A lone tryptophan marks the binding site, sitting in a loop among valines and serines, with arginine-bearing strands nearby. The site belongs to an AA1-like domain-containing protein from Sordariales, and the sequence here may be just one domain of it.

Target: MHFTTFLLSSLVGICAAASSSTCTPDSYKNITSFILREYEIETIGSDSRLRGTLSVENPGTGDIYKLDRIGISVGGGVWSVCVAGRDAPLPSELVRCQYLIERRSKRIGFRFQWYCDSLLFDATVIGDLPTEICVAKTPATADGVTQTCSLPAEQKEVLLSVENIYWEEVGQTE

Starting minibinder, 82 residues: MKRKYFKLFNRFLEVLAELDDDQFSKIQEKIDRVYYRFIDAYQRGSMDLDDAMEYFREFSDILLEDLGIEVDNKFIDEFLKV

This is the structural model for those sequences.
Amino acid sequence: MHFTTFLLSSLVGICAAASSSTCTPDSYKNITSFILREYEIETIGSDSRLRGTLSVENPGTGDIYKLDRIGISVGGGVWSVCVAGRDAPLPSELVRCQYLIERRSKRIGFRFQWYCDSLLFDATVIGDLPTEICVAKTPATADGVTQTCSLPAEQKEVLLSVENIYWEEVGQTE
Amino acid sequence: MKRKYFKLFNRFLEVLAELDDDQFSKIQEKIDRVYYRFIDAYQRGSMDLDDAMEYFREFSDILLEDLGIEVDNKFIDEFLKV
């Protein structure tokens, strides 16, 4: 009987569980960035209407926020409410999710608030987008997509620097 | 207490996720403005349960008036029973 084989299996399980269960200010002390992935922006029709999808990983909780309808329909510079992807609901502990996309200056930002046990965390994160690679759709797709933009293969993960992270003790007044 | 009225808002986020692109584009600007006011009131510590429910009613009114969608108030009633 080889104890080392069973220990390796146990270590994998322990690591996964430990990374997802800690809710203390000390566990967030060294978080300097969130991770943006799967960025894709579609252009609808001939106007400037944009529809995007992306995901953001919160390294403090291990949660991945899969967002849809990332776009600017009326103008830039305004924080917009996040919309979850269909079939990918946001965690119920996430109580604030807003984003800001400035594609000409290649900046993207998020504001998140989430509960973790008795703590309420608040983070503002900002990153620089790589130059997008865009592919025209000729003819347009059935859904009216005329262009799709994504990130280069070697830059598919964008680090979103934490500008602020706060927490406060919030009573358990359920 | 804070966790409870964010559950009201999370119900609303679920409704937003079910909208199609045309529906969402019609209301996005109004939703964003109400959401800013809701979050701002929360961060300043000036929101009680009645305030939170008024923001939920504002969201529900936008859905009804602009899209013809009724949000089920059963969740609100269950929340108040506590």

Nothing here is measured in a lab: every structure and every effect comes from computation. Each mutant alters the binder and is compared with the parent sequence, the best design so far.

## Mutant 1

Do F to L at position 24 and Y to R at position 35 make the binder less effective in the prediction? Yes, less effective. In the parent, F24 rests against the target's R69 and V83, while Y35 lies on V81 and Q98 and hydrogen-bonds to the C97 backbone. The mutant has no reliable pose. Losing two aromatic rings is a plausible cause, but their effects cannot be separated.

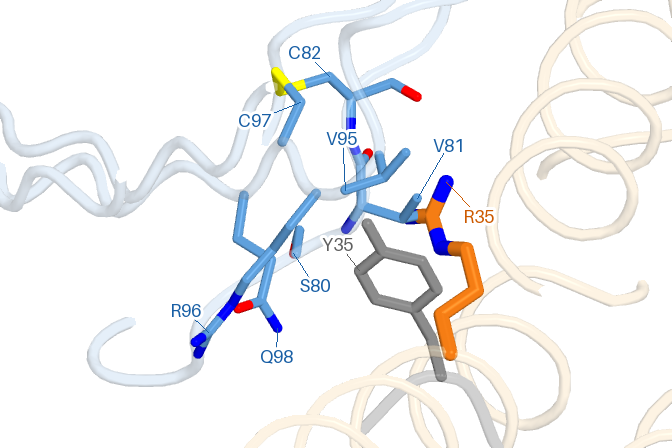
Y to R at position 35, laid onto the parent's pose near V81, C97 and Q98, with the old side chain gray, the new one orange and target residues blue. Dashes in these pictures mark polar contacts in a single prediction; a bond that most other predictions lack is treated as absent in the text.

## Mutant 2

How does predicted affinity respond to R to H at position 3 with N to D at position 10? It holds about steady. R3 originally touches the target's Y115 and hydrogen-bonds to the D117 backbone, and N10 bonds to the S92 backbone. The mutant cannot be placed with confidence, so contacts do not explain the tie.

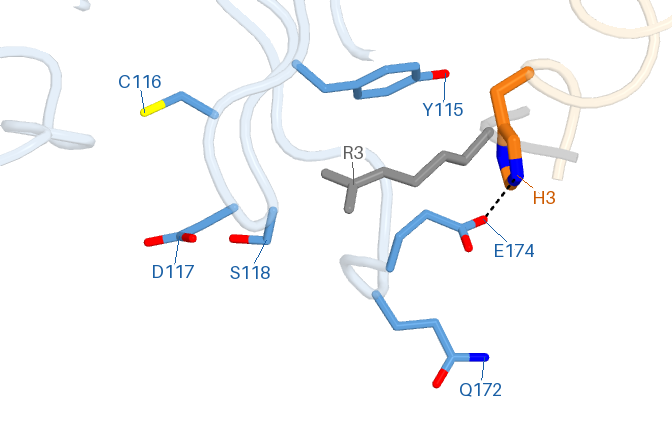
R to H at position 3, near the target's Y115 and D117.

## Mutant 3

What is the call on M to F at position 1 with A to L at position 17: keep, cut, or indifferent? Cut; predicted binding worsens. M1 only grazes the target's E174, and A17 brushes R69, V83, A84 and R86. Both replacements add bulk, but with the mutant's pose uncertain, neither can be singled out.

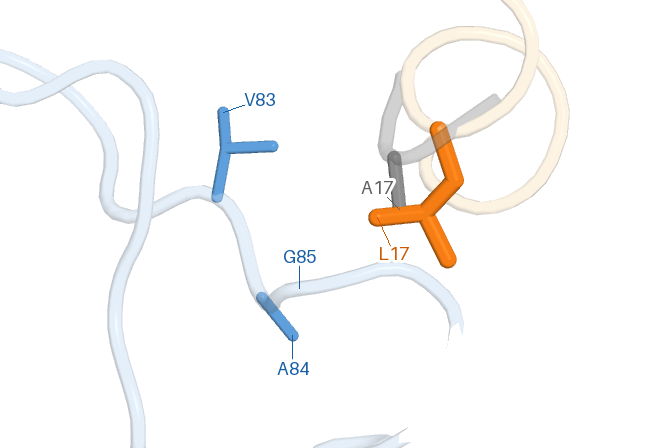
A to L at position 17, beside the target's V83, A84 and G85.

## Mutant 4

Is D to T at position 32 predicted to weaken binding? Yes, it is. D32 sits against the target's S80 and hydrogen-bonds to both that serine and the V81 backbone. No dependable pose emerges for the mutant. Threonine's single hydroxyl probably cannot replace a carboxylate that accepts bonds through two oxygens.

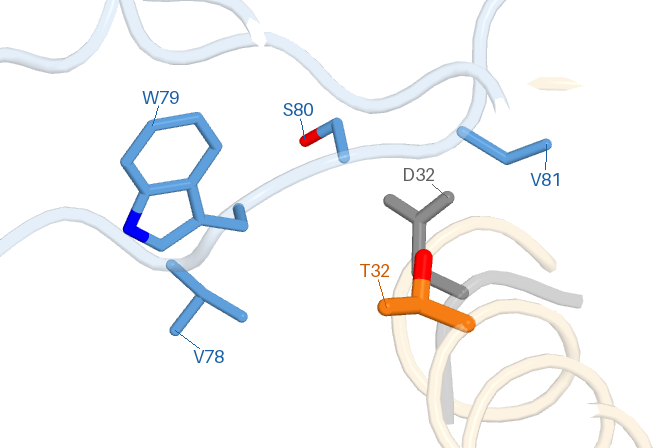
D to T at position 32, beside the target's W79, S80 and V81.

## Mutant 5

What happens to predicted affinity with Y to F at position 35? It falls, and the pose is uncertain. Phenylalanine retains the ring that lies on the target's V81 and Q98 but lacks the hydroxyl that bonds to the C97 backbone. This suggests that the polar tip matters in this parent.

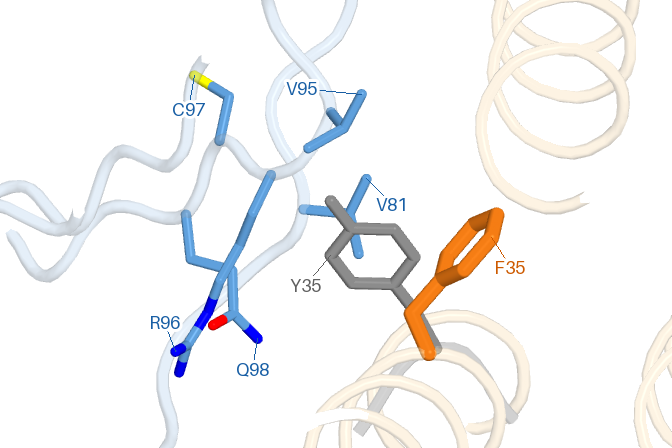
Y to F at position 35, among the target's V81, C97 and Q98.

## Mutant 6

Keep, cut, or indifferent on D to V at position 32? Cut; modelled binding worsens, again without a trustworthy pose. Valine's side chain cannot hydrogen-bond to the target's S80 or V81. Like threonine, it is uncharged and branches close to the backbone, so both may be poor substitutes for aspartate.

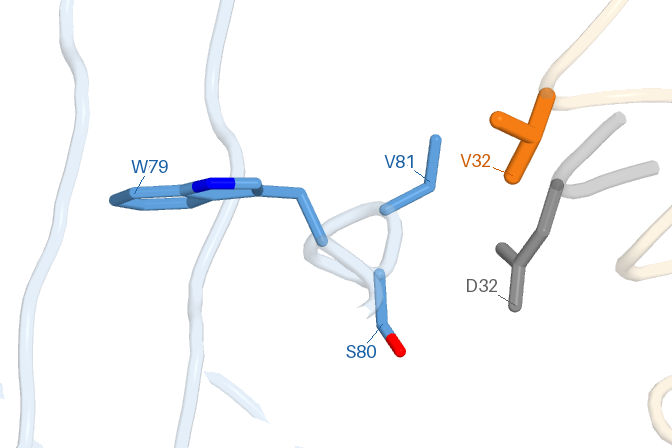
D to V at position 32, facing the target's S80 and V81.

## Mutant 7

Does N to R at position 10 leave the binder less effective in the model? No, more effective. Asparagine bonds to the target's S92 backbone, whereas arginine bonds to the backbones of P91 and L94 and lies along S92 and V95. Its length and multiple hydrogen-bond donors probably suit these carbonyls.

The binder's F6 also meets the target's L120, and L16 meets V81 while losing its backbone bond to R69. R10 joins the parent sequence.

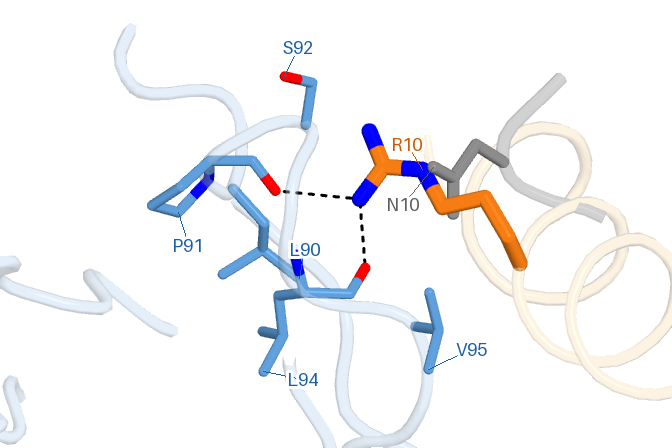
N to R at position 10, near the target's P91, S92, L94 and V95.

## Mutant 8

How does predicted affinity change with L to W at position 16? It stays about level. Leucine presses on the target's V81, while tryptophan only skims R69 and V83. The binder's R3 also lets go of G171 and T173. These contacts appear dispensable, and the parent retains leucine.

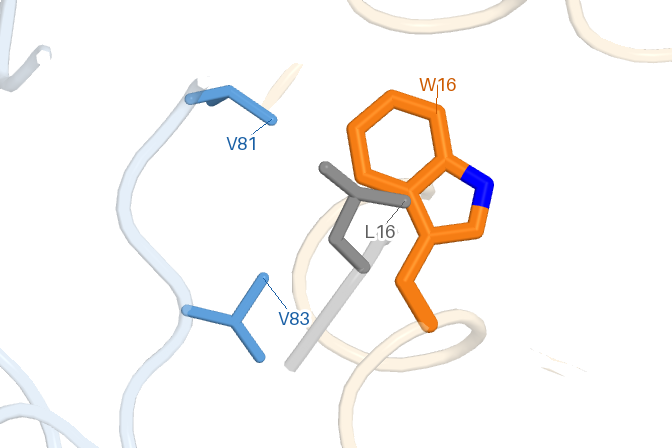
L to W at position 16, near the target's V81 and V83.

## Mutant 9

What is the verdict on Q to V at position 43? Keep; predicted binding improves greatly. Glutamine hardly reaches the target's R96, R111 and D122. With valine the pose shifts: V43 nestles against V95, Q113 and L120, and its backbone hydrogen-bonds to Y115. A compact nonpolar side chain probably lets the second helix settle onto this largely hydrophobic patch.

The binder's D40 and R44 gain salt bridges to the target's R96 and E168, respectively, and R3 trades G171 and T173 for V95. V43 is carried forward.

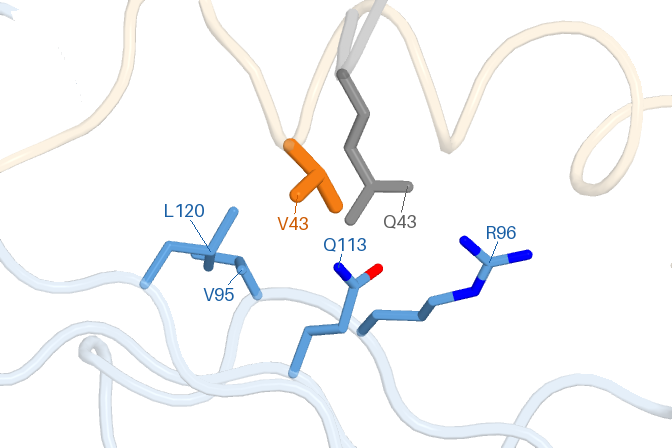
Q to V at position 43, with the old binder laid onto the new pose near the target's V95, Q113 and L120.

## Mutant 10

In this new parent, is D to T at position 32 predicted to make the binder less effective? Yes, much less. D32 still bonds to the target's S80 and the V81 backbone, and the mutant has no convincing pose. The gains elsewhere apparently do not make this anchor expendable.

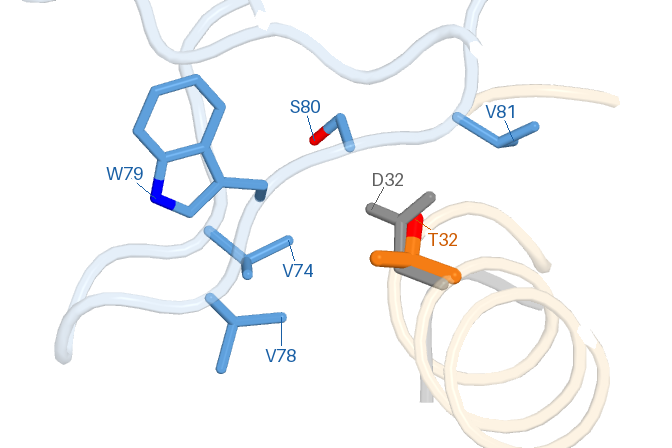
D to T at position 32, laid onto the parent's pose beside the target's W79, S80 and V81.

## Mutant 11

What does A to L at position 17, on its own, do to predicted affinity? It falls sharply. Alanine lightly touches the target's loop around V83, and the leucine mutant adds a backbone hydrogen bond to R86. However, the binder loses the V43 bond to Y115 and the R44 bridge to E168, and F6 replaces R3 against V95. Extra bulk may nudge the binder away from its distant contacts.

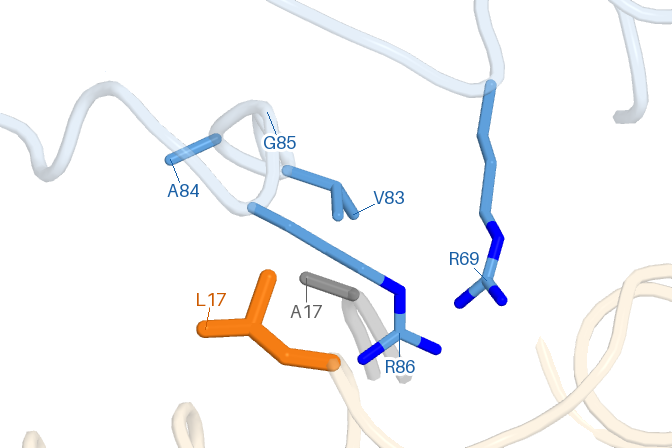
A to L at position 17, near the target's R69, V83 and R86.

## Mutant 12

Should R to G at position 44 be kept, cut, or met with indifference? Cut; computed binding worsens. Arginine pairs with the target's E168, while glycine holds no lasting contact. Neighboring V43 also loses its hold on the target's V95 and Y115. Both the missing charge and glycine's tendency to loosen helices could contribute.

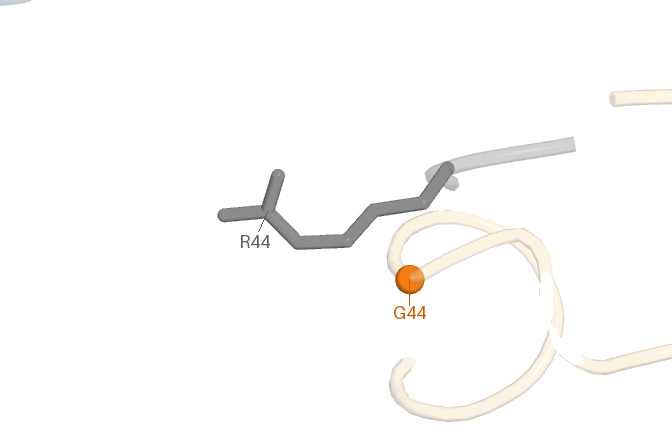
R to G at position 44, with the old binder laid onto the new pose and no target residue close enough to draw.

## Mutant 13

Are E to D at position 18 and Y to S at position 36 expected to make the binder less effective? No, more effective. In the current parent, neither E18 nor Y36 has a stable contact. Now D18 forms a salt bridge with the target's R86, and S36 hydrogen-bonds to Q98. Shorter polar side chains may fit these spots better, though neither mutation can take sole credit. Both enter the parent sequence.

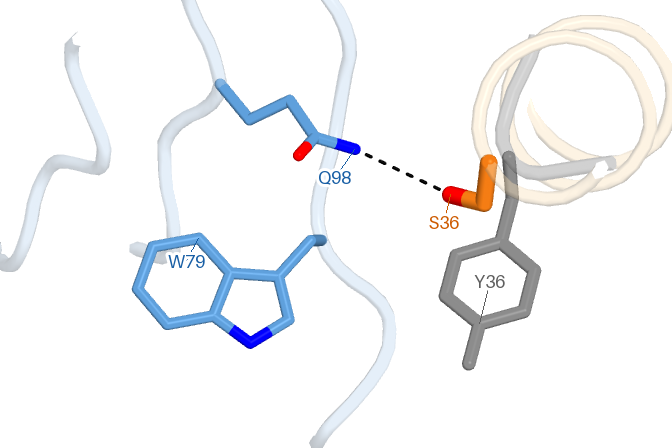
Y to S at position 36, near the target's W79 and Q98.

## Mutant 14

Which way does predicted affinity move with R to K at position 3? It falls. Arginine lies against the target's Y115 and hydrogen-bonds to it, whereas lysine contacts E174. The binder's V43 also loses its bond to Y115, and R44 its bridge to E168, despite new bonds from R10 and Y35.

Arginine's flat guanidinium group may suit the tyrosine in this pose. The earlier tie with histidine involved a different parent and a second mutation.

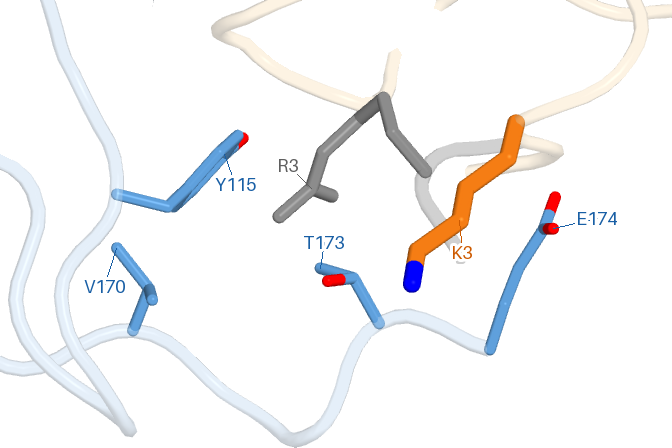
R to K at position 3, near the target's Y115 and E174.

## Mutant 15

Keep, cut, or indifferent on F to K at position 75? Cut; predicted binding worsens. Neither residue, in the fourth helix, steadily touches the target, yet the binder's R3 stops resting on Y115 and V43 leaves V95. Phenylalanine may support the binder's own fold, but the contacts do not establish a cause.

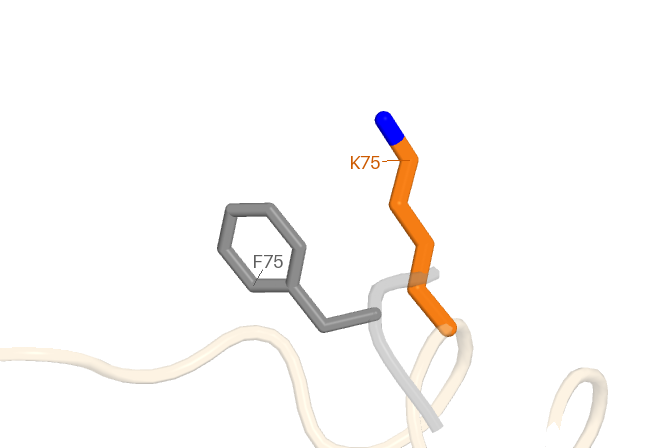
F to K at position 75, with no target residue close enough to draw.

## Mutant 16

Does D to Q at position 20 reduce modelled binding? Yes, it does. Both residues, in the loop before the second helix, only brush the target's R69. Nearby, the binder's D22 loses its salt bridge to R49, and farther off V43 exchanges V95 for Q113. Removing a negative charge beside the target's arginines may be the cost.

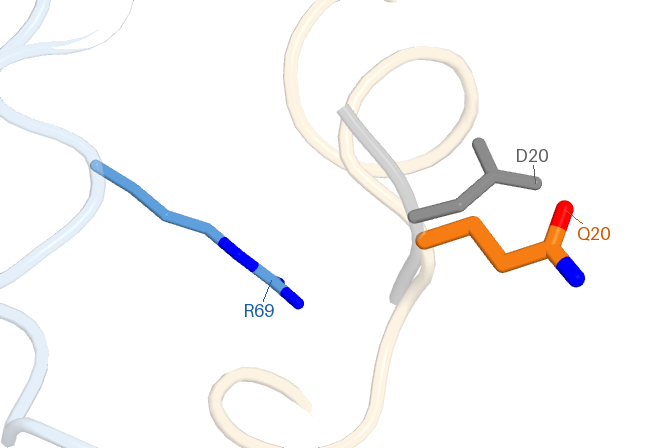
D to Q at position 20, beside the target's R69.

## Mutant 17

What becomes of predicted affinity with V to Q at position 15 and A to L at position 17? It falls. Position 15 makes no persistent contact either way. Unlike alanine, L17 presses on the target's V83 and R86, and its backbone bonds to R86, but the binder's V43 loses V95 and Y115. This echoes the result for L17 alone, although Q15's share is unknown.

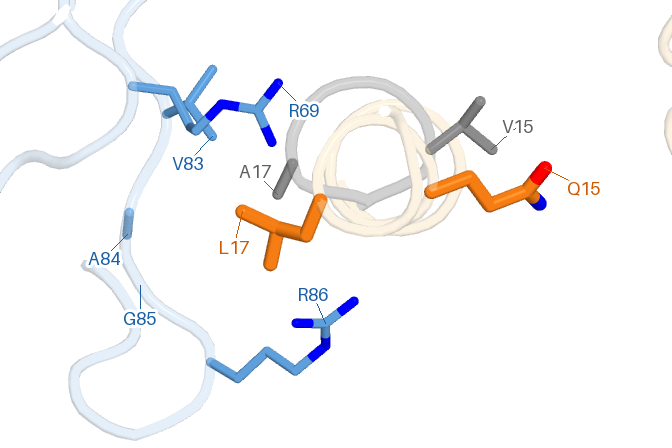
A to L at position 17 and V to Q at position 15, with the target's R69, V83 and R86.

## Mutant 18

With D18 and S36 in place, what is the call on D to T at position 32? Cut; predicted binding worsens greatly. Threonine still touches the target's S80 but makes neither of aspartate's hydrogen bonds. The binder's D22 also loses its bridge to R49, and Q28 its bond to Y99. Merely occupying this spot appears insufficient.

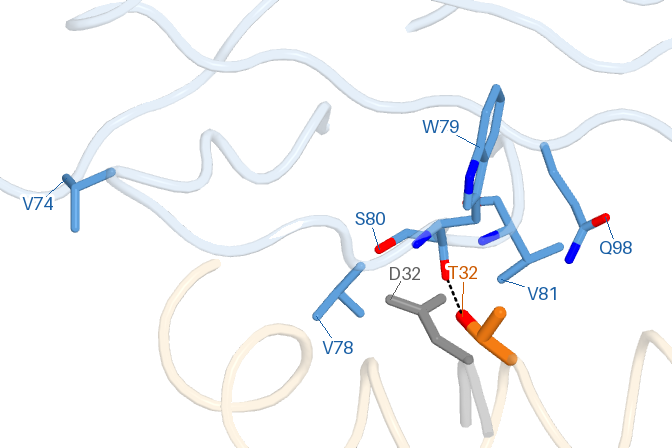
D to T at position 32, near the target's W79, S80 and V81.

## What the target asks of a binder

The best design is mutant 13, carrying R10, D18, S36 and V43. Its interface is confidently modelled, and its predicted binding is far better than that of the start.

Final sequence: MKRKYFKLFRRFLEVLADLDDDQFSKIQEKIDRVYSRFIDAYVRGSMDLDDAMEYFREFSDILLEDLGIEVDNKFIDEFLKV

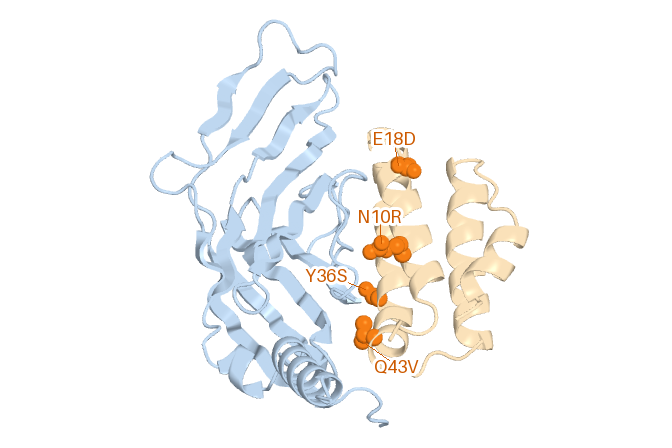
The final complex, with the target pale blue, the binder pale orange and side chains that differ from the start shown as orange spheres.

The predictions favor a second helix that holds the target at several points. Binder position 32 needs aspartate to bond with S80 and V81, and position 43 favors a small hydrophobic residue against V95. Between them, tyrosine at 35 covers V81 and Q98, and serine at 36 bonds to Q98. F24 rests on R69 and V83, though it is never mutated alone.

Complementary charges surround these contacts. The binder's D18, D21, D22 and D40 pair with the target's R86, R51 and R69, R49, and R96, respectively, while R44 meets E168. Arginine is also favored at 3, against Y115, and at 10, although R10's contacts do not persist in the final model.

The predictions argue against threonine or valine at 32, phenylalanine at 35, leucine at 17, lysine at 3 and glycine at 44. They also discourage glutamine at 20 and lysine at 75, even though those positions make little or no contact with the target.